Side-chain changes in a nanobody against a bdelloid glutaredoxin domain

Our target was a glutaredoxin domain-containing protein from Bdelloidea, and the sequence used may be just one domain of it. The site spanned parts of its helices, a short stretch of strand and the neighbouring loops, with hydrophobic side chains set among polar and acidic ones.

The target sequence: MSGSTKNFVNNKVSARRIMVFGKSKDPDSHQVKQILEQYLLPKDSYEWIDIETRQDCKQMENYFRTLCFTDRRQTPYIFIDQLYFGSLFELNLSHKDGSLKNVLLK

The starting binder, a 125-residue nanobody: QVQLVESGGGSVQAGGSLRLSCAASGQTSSILSVGWFRQAPGKEREGVAALFISYGSLYYADSVKGRFTVSLDNAKNTVYLQMNSLKPEDTALYYCAAVVRDRDSSGKKIIRMYWGQGTQVTVSA

Computed backbone of the complex, before any changes:
Amino acid sequence: MSGSTKNFVNNKVSARRIMVFGKSKDPDSHQVKQILEQYLLPKDSYEWIDIETRQDCKQMENYFRTLCFTDRRQTPYIFIDQLYFGSLFELNLSHKDGSLKNVLLK
Amino acid sequence: QVQLVESGGGSVQAGGSLRLSCAASGQTSSILSVGWFRQAPGKEREGVAALFISYGSLYYADSVKGRFTVSLDNAKNTVYLQMNSLKPEDTALYYCAAVVRDRDSSGKKIIRMYWGQGTQVTVSA
């Protein structure tokens, strides 16, 4: 696993309050993007990165599993305030119960 | 900076129990998440269990669900992994790891992972 891949991920997670790594062909990634767009997040606090066509996609996914302490192999990977939040299931659950607003708009 | 020291590894028979400890020191208030990885010889290191501090949420790998429990003692800055109903396939070097809000050499805020040295768990049939 290349040091530049780890540095890229760490820098992005640290620079954006809400950082999402997803794949354009992944329905779950698309749905997360649609949910987040409803909250009108500040442009400087939210970023969505498509990793699907990156040369280091596989290395990046390996690092996500390490960074998130997980065997989970599904995109997207959602980080909020530098902490792994989850994927579609966790985001949608908090969206439906109304608690996501408080997490995103603190 | 954060230092992590594991203890509690050893040898047990299948069906037995062990409790691993990971004592954290240094700037422990900056820890975002903490947990356990394991690596068997010739295999990739894999996540086992974790605690995500701000959300209070837990993660367990499917292979350990119902058998392993991760917990935190804030007063002692210590993370535990209680391992019950151990199987030979649980044999591995177990690492404590933490994701921390840190700073790089230029003082810029960055997340960083810190690792312990590992503690061996051996489960005989």
């Amino acid at each position: 696993m290349s040091g530049s891949t780890k540095n890229f991920v760490n820098n992005k997670v640290s620079a954006r309050r809400i950082m999402v790594f997803g794949k354009s062909k992944d329905p779950d990634s698309h749905q997360v993007k649609q949910i987040l767009e409803q909250y009108l997040l500040p442009k400087d606090s939210y970023e969505w990165i498509d990793i699907e066509t990156r040369q280091d996609c596989k290395q990046m996914e390996n690092y996500f599993r390490t960074l998130c302490f997980t065997d989970r192999r599904q995109t997207p990977y959602i980080f909020i305030d530098q902490l792994y939040f989850g994927s579609l299931f966790e985001l949608n659950l908090s969206h439906k119960d109304g608690s996501l607003k408080n997490v995103l708009l603190k | 900076q954060v230092q992590l020291v594991e203890s509690g590894g050893g040898s047990v028979q299948a069906g037995g129990s062990l409790r691993l400890s990971c004592a954290a020191s240094g700037q422990t208030s900056s820890i975002l998440s903490v947990g356990w990885f394991r690596q068997a010889p010739g295999k990739e290191r894999e996540g086992v269990a974790a605690l995500f501090i701000s959300y209070g949420s837990l993660y367990y790998a499917d292979s350990v669900k119902g058998r392993f429990t991760v917990s935190l003692d804030n007063a002692k800055n210590t993370v535990y992994l209680q391992m019950n109903s151990l199987k030979p396939e649980d044999t591995a070097l177990y690492y404590c790891a933490a994701v921390v809000r840190d700073r790089d050499s230029s003082g810029k805020k960055i997340i960083r992972m810190y690792w312990g040295q590992g503690t061996q768990v051996t489960v005989s049939a």

Numbering runs sequentially along each chain, not by an antibody scheme. Every complex here was modelled, and every binding outcome was predicted from those models rather than measured. Each mutant was built on the best design so far, the current lead, and compared with it. Substitutions always refer to the binder.

1. We began with G35E in CDR1 and A50G in CDR2. G35 grazed target F69, and A50 packed against it. Against the starting design, the pair lost heavily on predicted binding, and no reliable complex emerged. A charge beside that ring could have been costly, as could the loss of the alanine's methyl group.

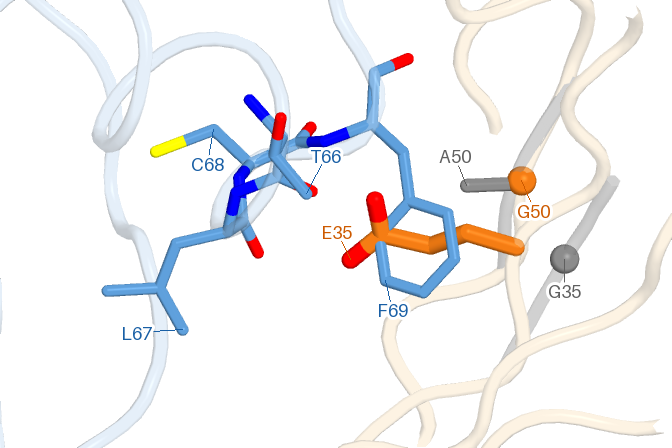
G35E and A50G laid onto the earlier pose near target T66, L67, C68 and F69, with old side chains gray, new ones orange and target residues blue. Only one of the repeated predictions is pictured each time, with dashes for its possible hydrogen bonds; the text goes by what most predictions agree on, which may be fewer bonds.

2. R101H changed a CDR3 arginine that hydrogen-bonded to target Q82 and the backbone of target D81. Our model suggested that it greatly hindered recognition. Histidine kept only the Q82 bond, while binder L32 lost target Q82 and binder F52 lost target L83. The shorter residue apparently gave up a contact without supplying a replacement.

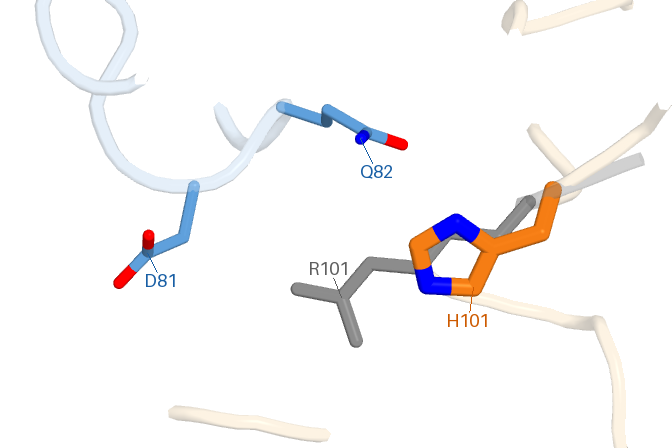
R101H with target D81 and Q82.

3. Next came L32E and M113L. L32 in CDR1 rested on target Q82, and M113 in CDR3 lay across target T66, L67 and F69. Basically, the pair pushed predicted binding far downward. The model could not place this mutant with confidence, so either the new charge or leucine's branched shape might have been responsible.

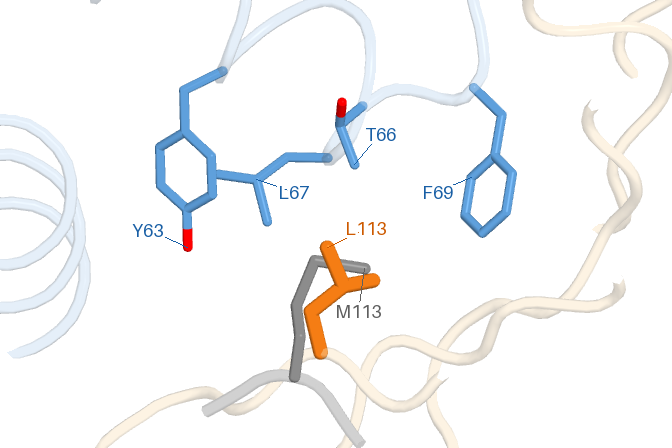
M113L with target Y63, T66, L67 and F69.

4. F52Y and S54K both fell in CDR2, where F52 packed on target F69, L83 and Y84, and S54 just brushed L83. The predicted effect was stronger binding, and this mutant became the current lead. Y52 traded its F69 contact for a hydrogen bond to the backbone of target C68, while binder S33 took up packing on F69. K54 formed a salt bridge with target D81. Both new polar groups had found partners, which plausibly explained the gain.

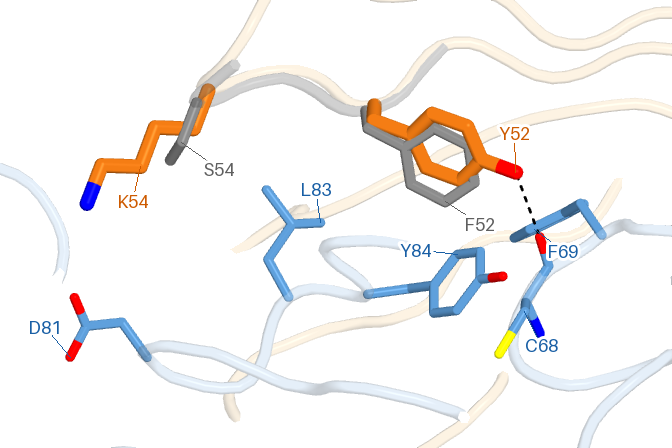
F52Y and S54K with target C68, F69, D81, L83 and Y84.

5. Y59F came with I111A. Y59 in CDR2 packed on target F69 and T70 and bonded to the D71 backbone. I111 in CDR3 packed on target N10, V13, L67 and Q82, with a backbone hydrogen bond to S14. This variant was predicted to be a far weaker binder than the current lead, and it had no dependable pose. Removing a hydroxyl and most of a well-packed side chain may each have hurt.

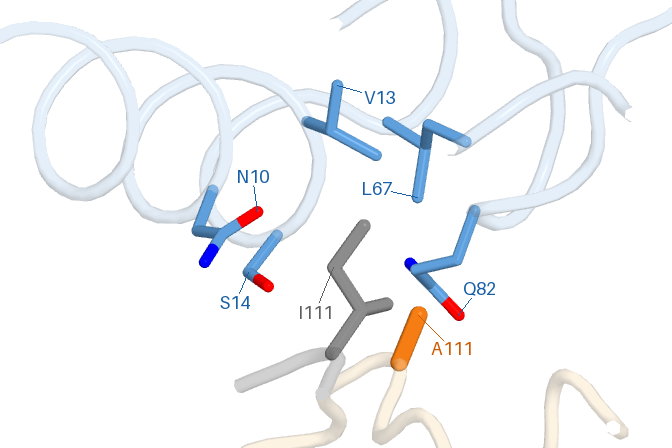
I111A with target N10, V13, S14, L67 and Q82.

6. R101L and M113Q replaced the arginine bonded to target D81 and Q82 and the methionine now resting on target T66 and L67. Following these substitutions, the target was expected to be bound worse than by the current lead. L101 packed on Q82 without hydrogen bonds. Q113 kept T66 and bonded to its backbone, but left L67. That new bond apparently did not repay the combined losses.

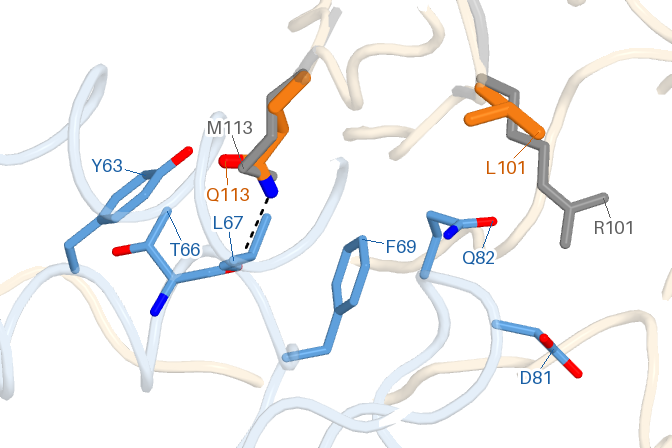
M113Q and R101L with target T66, L67, F69, D81 and Q82.

7. R101G and I111V shortened the arginine at target D81 and Q82 and the isoleucine reaching target N10, V13, L67 and Q82. Against the current lead, the pair was predicted to lose on binding. G101 scarcely reached Q82, and V111 let go of V13 and L67. Binder I110 gained a backbone hydrogen bond to Q82, but the smaller residues probably left too much surface uncovered.

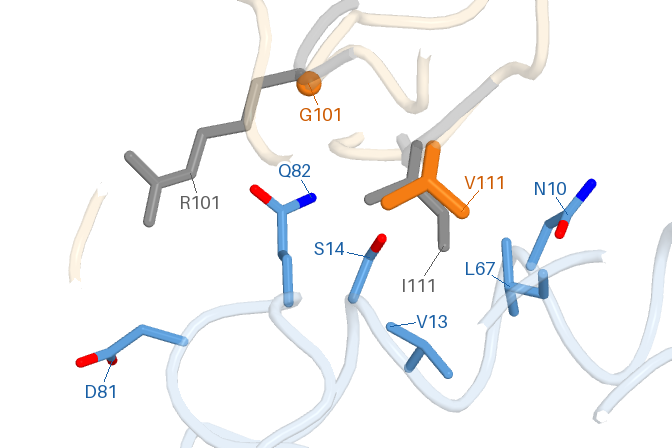
I111V and R101G with target N10, V13, S14, L67, D81 and Q82.

8. A97K altered a CDR3 alanine packed against target F69. Our model suggested that it severely hindered recognition, and it offered no trustworthy pose. A long, charged lysine probably could not fit where a methyl group had met the ring.

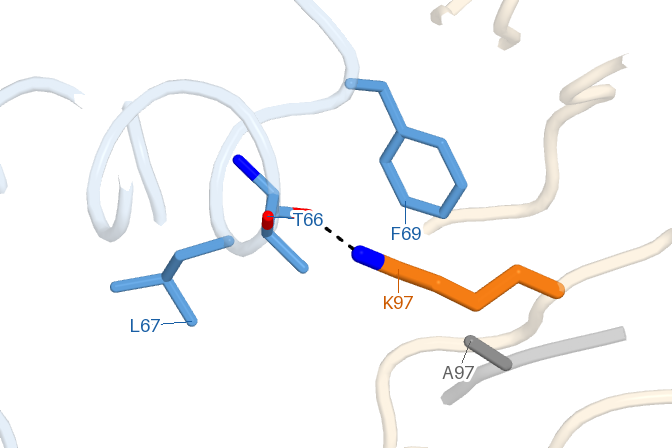
A97K with target T66, L67 and F69.

9. Y52F was paired with K108Q. Y52 bonded to the backbone of target C68 and packed on L83 and Y84, whereas K108 in CDR3 had no lasting target contact. Basically, the pair pushed computed binding downward. F52 regained target F69 but lost the C68 bond, and binder S33 came off F69. Since Q108 also made no steady contact, the missing hydroxyl seemed the likelier cause.

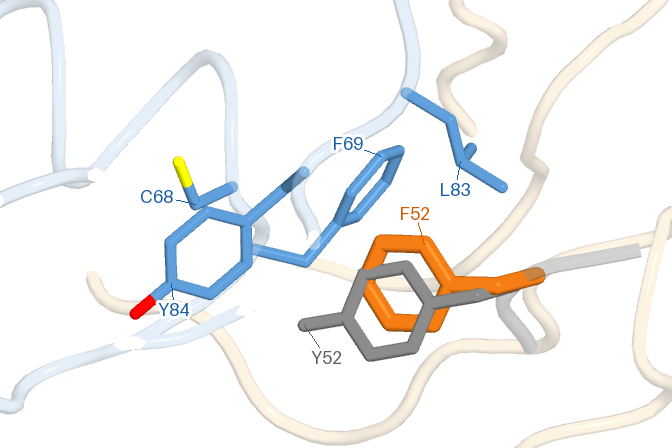
Y52F with target C68, F69, L83 and Y84.

10. Y52G and R101K changed the tyrosine at target C68, L83 and Y84 and the arginine at target D81 and Q82. The expected effect was much weaker binding. G52 retained only a glancing contact with L83, and K101 bonded to Q82 alone. Losing a whole ring was presumably expensive, though the lysine may have added to the cost.

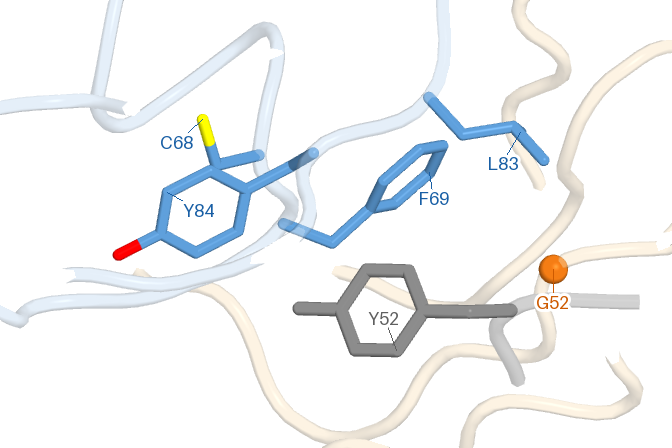
Y52G with target C68, F69, L83 and Y84.

11. S57R came with R101Y. S57 in CDR2 had no stable target contact, and R101 still bonded to target D81 and Q82. This variant was predicted to be a stronger binder, and it became the current lead. R57 reached the backbone of target F85, while Y101 packed on target S14 and Q82. Binder Y59 added a bond to target D71, binder I110 gained target N11 and S14, and binder E46 no longer sat near the like-charged D71. The arginine's bonds at 101 were thus dispensable in this setting, perhaps because a broad ring offered packing instead, but the two substitutions could not be credited separately.

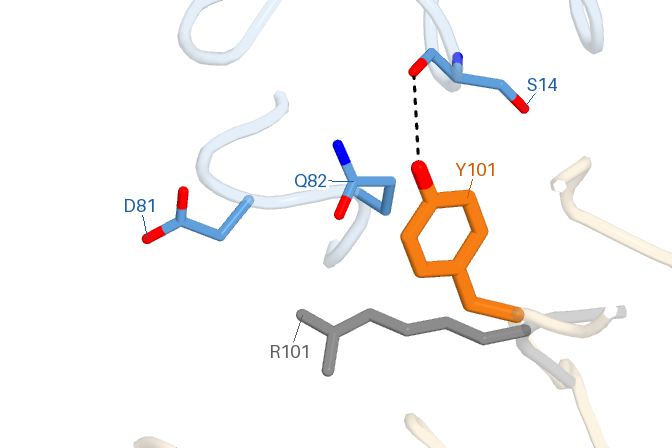
R101Y with target S14, D81 and Q82.

12. L32F enlarged a leucine that now packed on target Q82 and L83. Following it, the target was expected to be bound far worse than by the current lead. F32 kept only Q82. Binder Y59 gained a bond to target T70, but binder Y52 lost target Y84, and binder Y55 lost target I80 and F85. The bulkier ring may have nudged CDR2 off the strand.

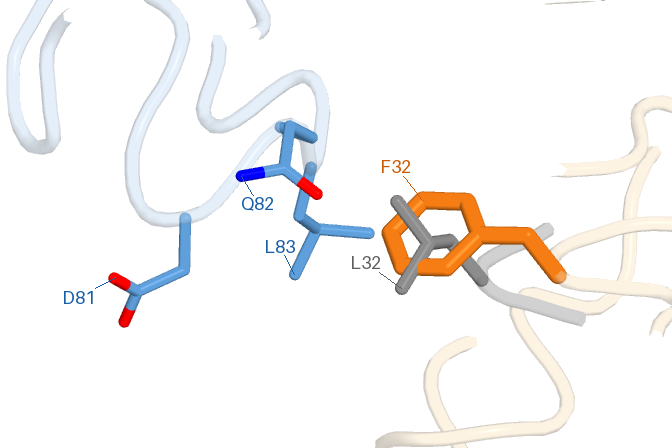
L32F with target D81, Q82 and L83.

13. Y52R and Y59K replaced two tyrosines, the first at target C68, L83 and Y84, the second at target F69, T70 and D71. Against the current lead, the pair lost by a wide margin in predicted binding. R52 kept L83 and bonded to the Y84 backbone, but K59 made only faint contacts, with no salt bridge to D71. Binder Y55 and R57 both lost target F85. Flexible, charged chains seemed poor stand-ins for these rings.

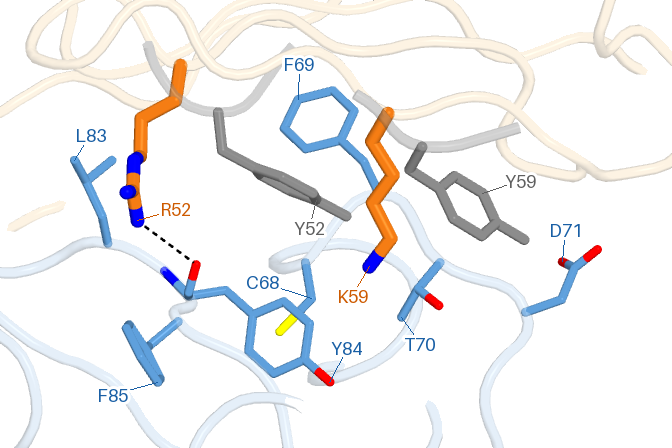
Y52R and Y59K with target C68, F69, T70, D71, L83 and Y84.

14. S33D changed a CDR1 serine lying against target F69. Our model suggested that it strongly hindered recognition. D33 still touched F69, but binder L32, Y52 and Y101 lost target Q82, L83 and S14, respectively. A carboxylate beside a nonpolar ring was probably costly to strip of water, and it may have unsettled its neighbours.

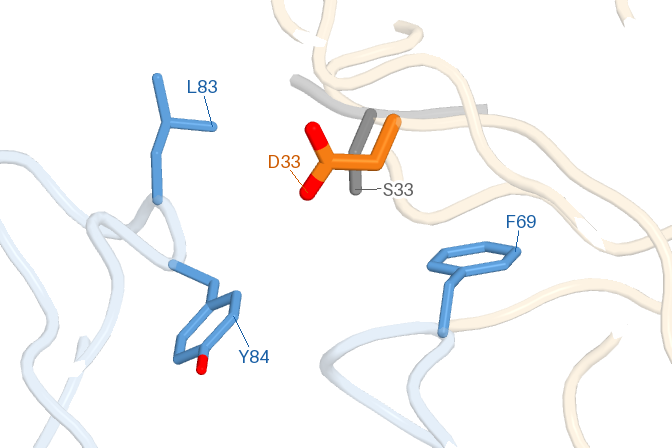
S33D with target F69, L83 and Y84.

15. Y52F and R57S reverted the residues bonded to the backbones of target C68 and F85. Basically, this pushed modelled binding downward. F52 packed on target C68, F69, L83 and Y84, S57 made no steady contact, and binder S33 again left F69. The extra packing apparently could not make up for the lost hydrogen bonds.

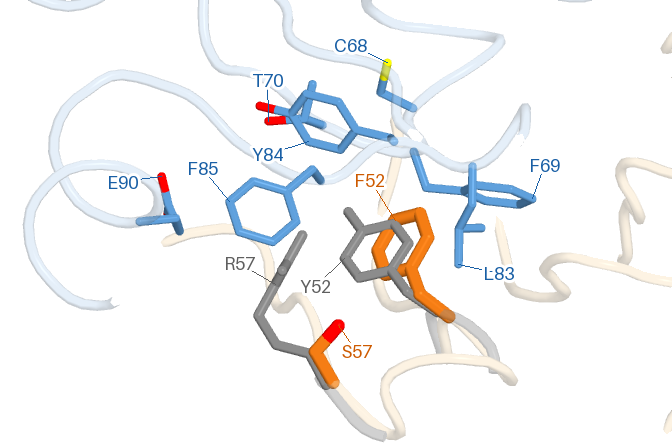
Y52F and R57S with target C68, F69, L83, Y84 and F85.

16. G35Y and Y101H changed the glycine skimming target F69 and the tyrosine on target S14 and Q82. The predicted effect was far weaker binding, and no convincing complex was found. A tyrosine at 35 may have crowded F69, but histidine at 101 had already fared badly alone, so either could have been to blame.

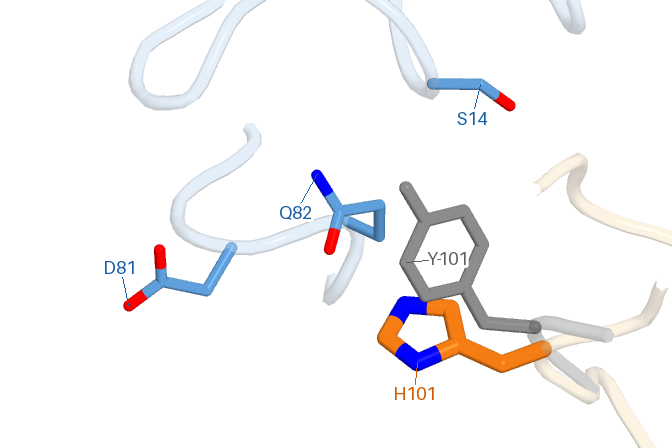
Y101H laid onto the earlier pose near target S14, D81 and Q82.

17. G35A and Y59L altered the glycine beside target F69 and the tyrosine engaging target F69, T70 and D71. This variant was predicted to be a much weaker binder than the current lead. A35 made no lasting contact, and L59 only grazed target C68 and F69. Binder Y55 also lost target I80 and F85, and binder A97 lost F69. Leucine's lack of a ring and hydroxyl offered one explanation, though the added methyl at 35 could not be excluded.

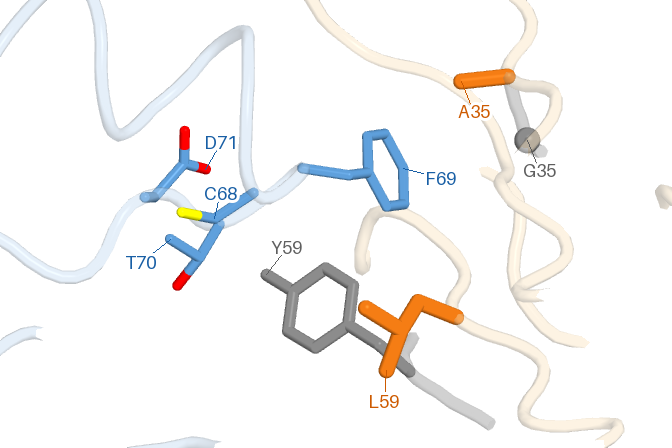
Y59L and G35A with target C68, F69, T70 and D71.

18. S33G removed the serine side chain that lay on target F69. Following it, the target was expected to be bound about as well as by the current lead, which kept its serine. G33 lightly touched F69 and L83. Binder K54 and Y55 gained bonds to the backbones of target D81 and L83, while binder A97 lost F69 and binder I110 lost target N11. These shifts seemed to cancel.

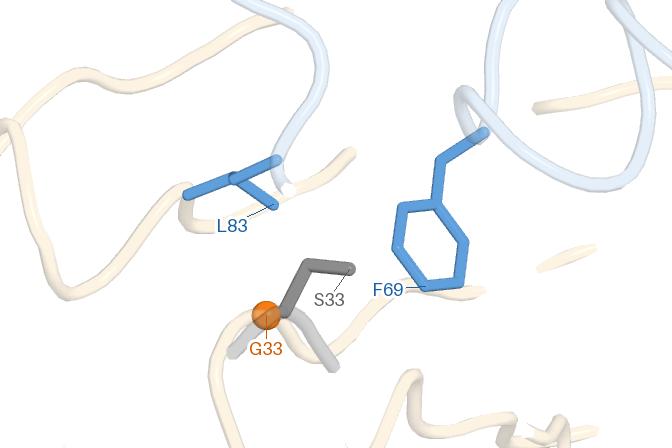
S33G with target F69 and L83.

19. Y55W enlarged a CDR2 tyrosine that bonded to the backbone of target I80 and packed on target L83 and F85. Against the current lead, it was predicted to win on binding, and it was carried forward. W55 packed on target I80, L83, F85 and V103, and its hydrogen bond went to the Y84 backbone instead. The larger indole probably covered this hydrophobic patch more fully while still supplying a hydrogen-bond donor.

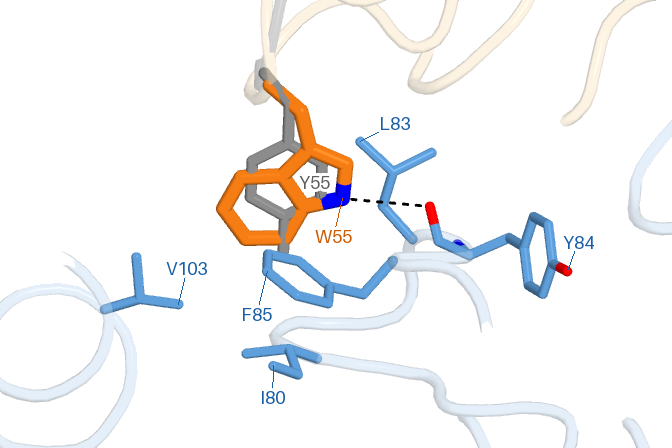
Y55W with target I80, L83, Y84, F85 and V103.

The best design overall carried F52Y, S54K, Y55W, S57R and R101Y. It was predicted to bind far better than the starting nanobody, and its interface was modelled with confidence.

Its sequence: QVQLVESGGGSVQAGGSLRLSCAASGQTSSILSVGWFRQAPGKEREGVAALYIKWGRLYYADSVKGRFTVSLDNAKNTVYLQMNSLKPEDTALYYCAAVVYDRDSSGKKIIRMYWGQGTQVTVSA

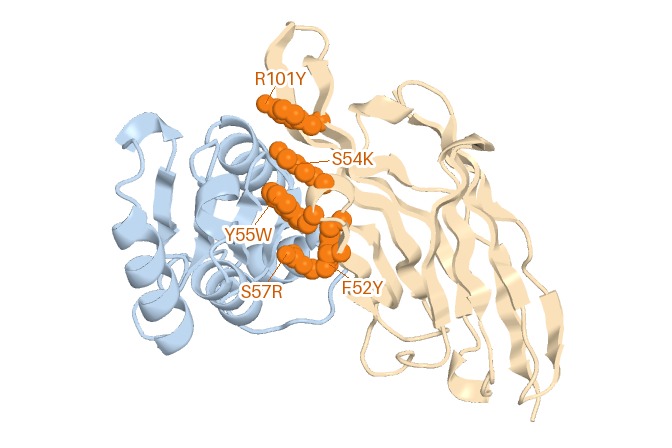
The whole final complex, with the target pale blue, the binder pale orange and side chains that differ from the start as orange spheres.

So what did this target want? The predictions favored a close, uncharged fit around target F69, with small residues at binder positions 33, 35, 50 and 97. Binder F37, V99, I111, M113 and W115 supplied hydrophobic packing on F69 and the helices, though several were never varied. In CDR2, the models favored aromatics that could also hydrogen-bond: tyrosine at 52 for target C68, tryptophan at 55 for the patch from target I80 to V103, and tyrosine at 59 for target D71.

Positive charge appeared welcome at binder 54, by target D81, and at 57, by target F85 and E90. Near target Q82, the predictions favored leucine at 32 and, in company with R57, tyrosine at 101. They argued against charges beside F69, phenylalanine at 32, histidine at 101, and combinations that trimmed I111 or gave up the CDR2 tyrosines at 52 and 59.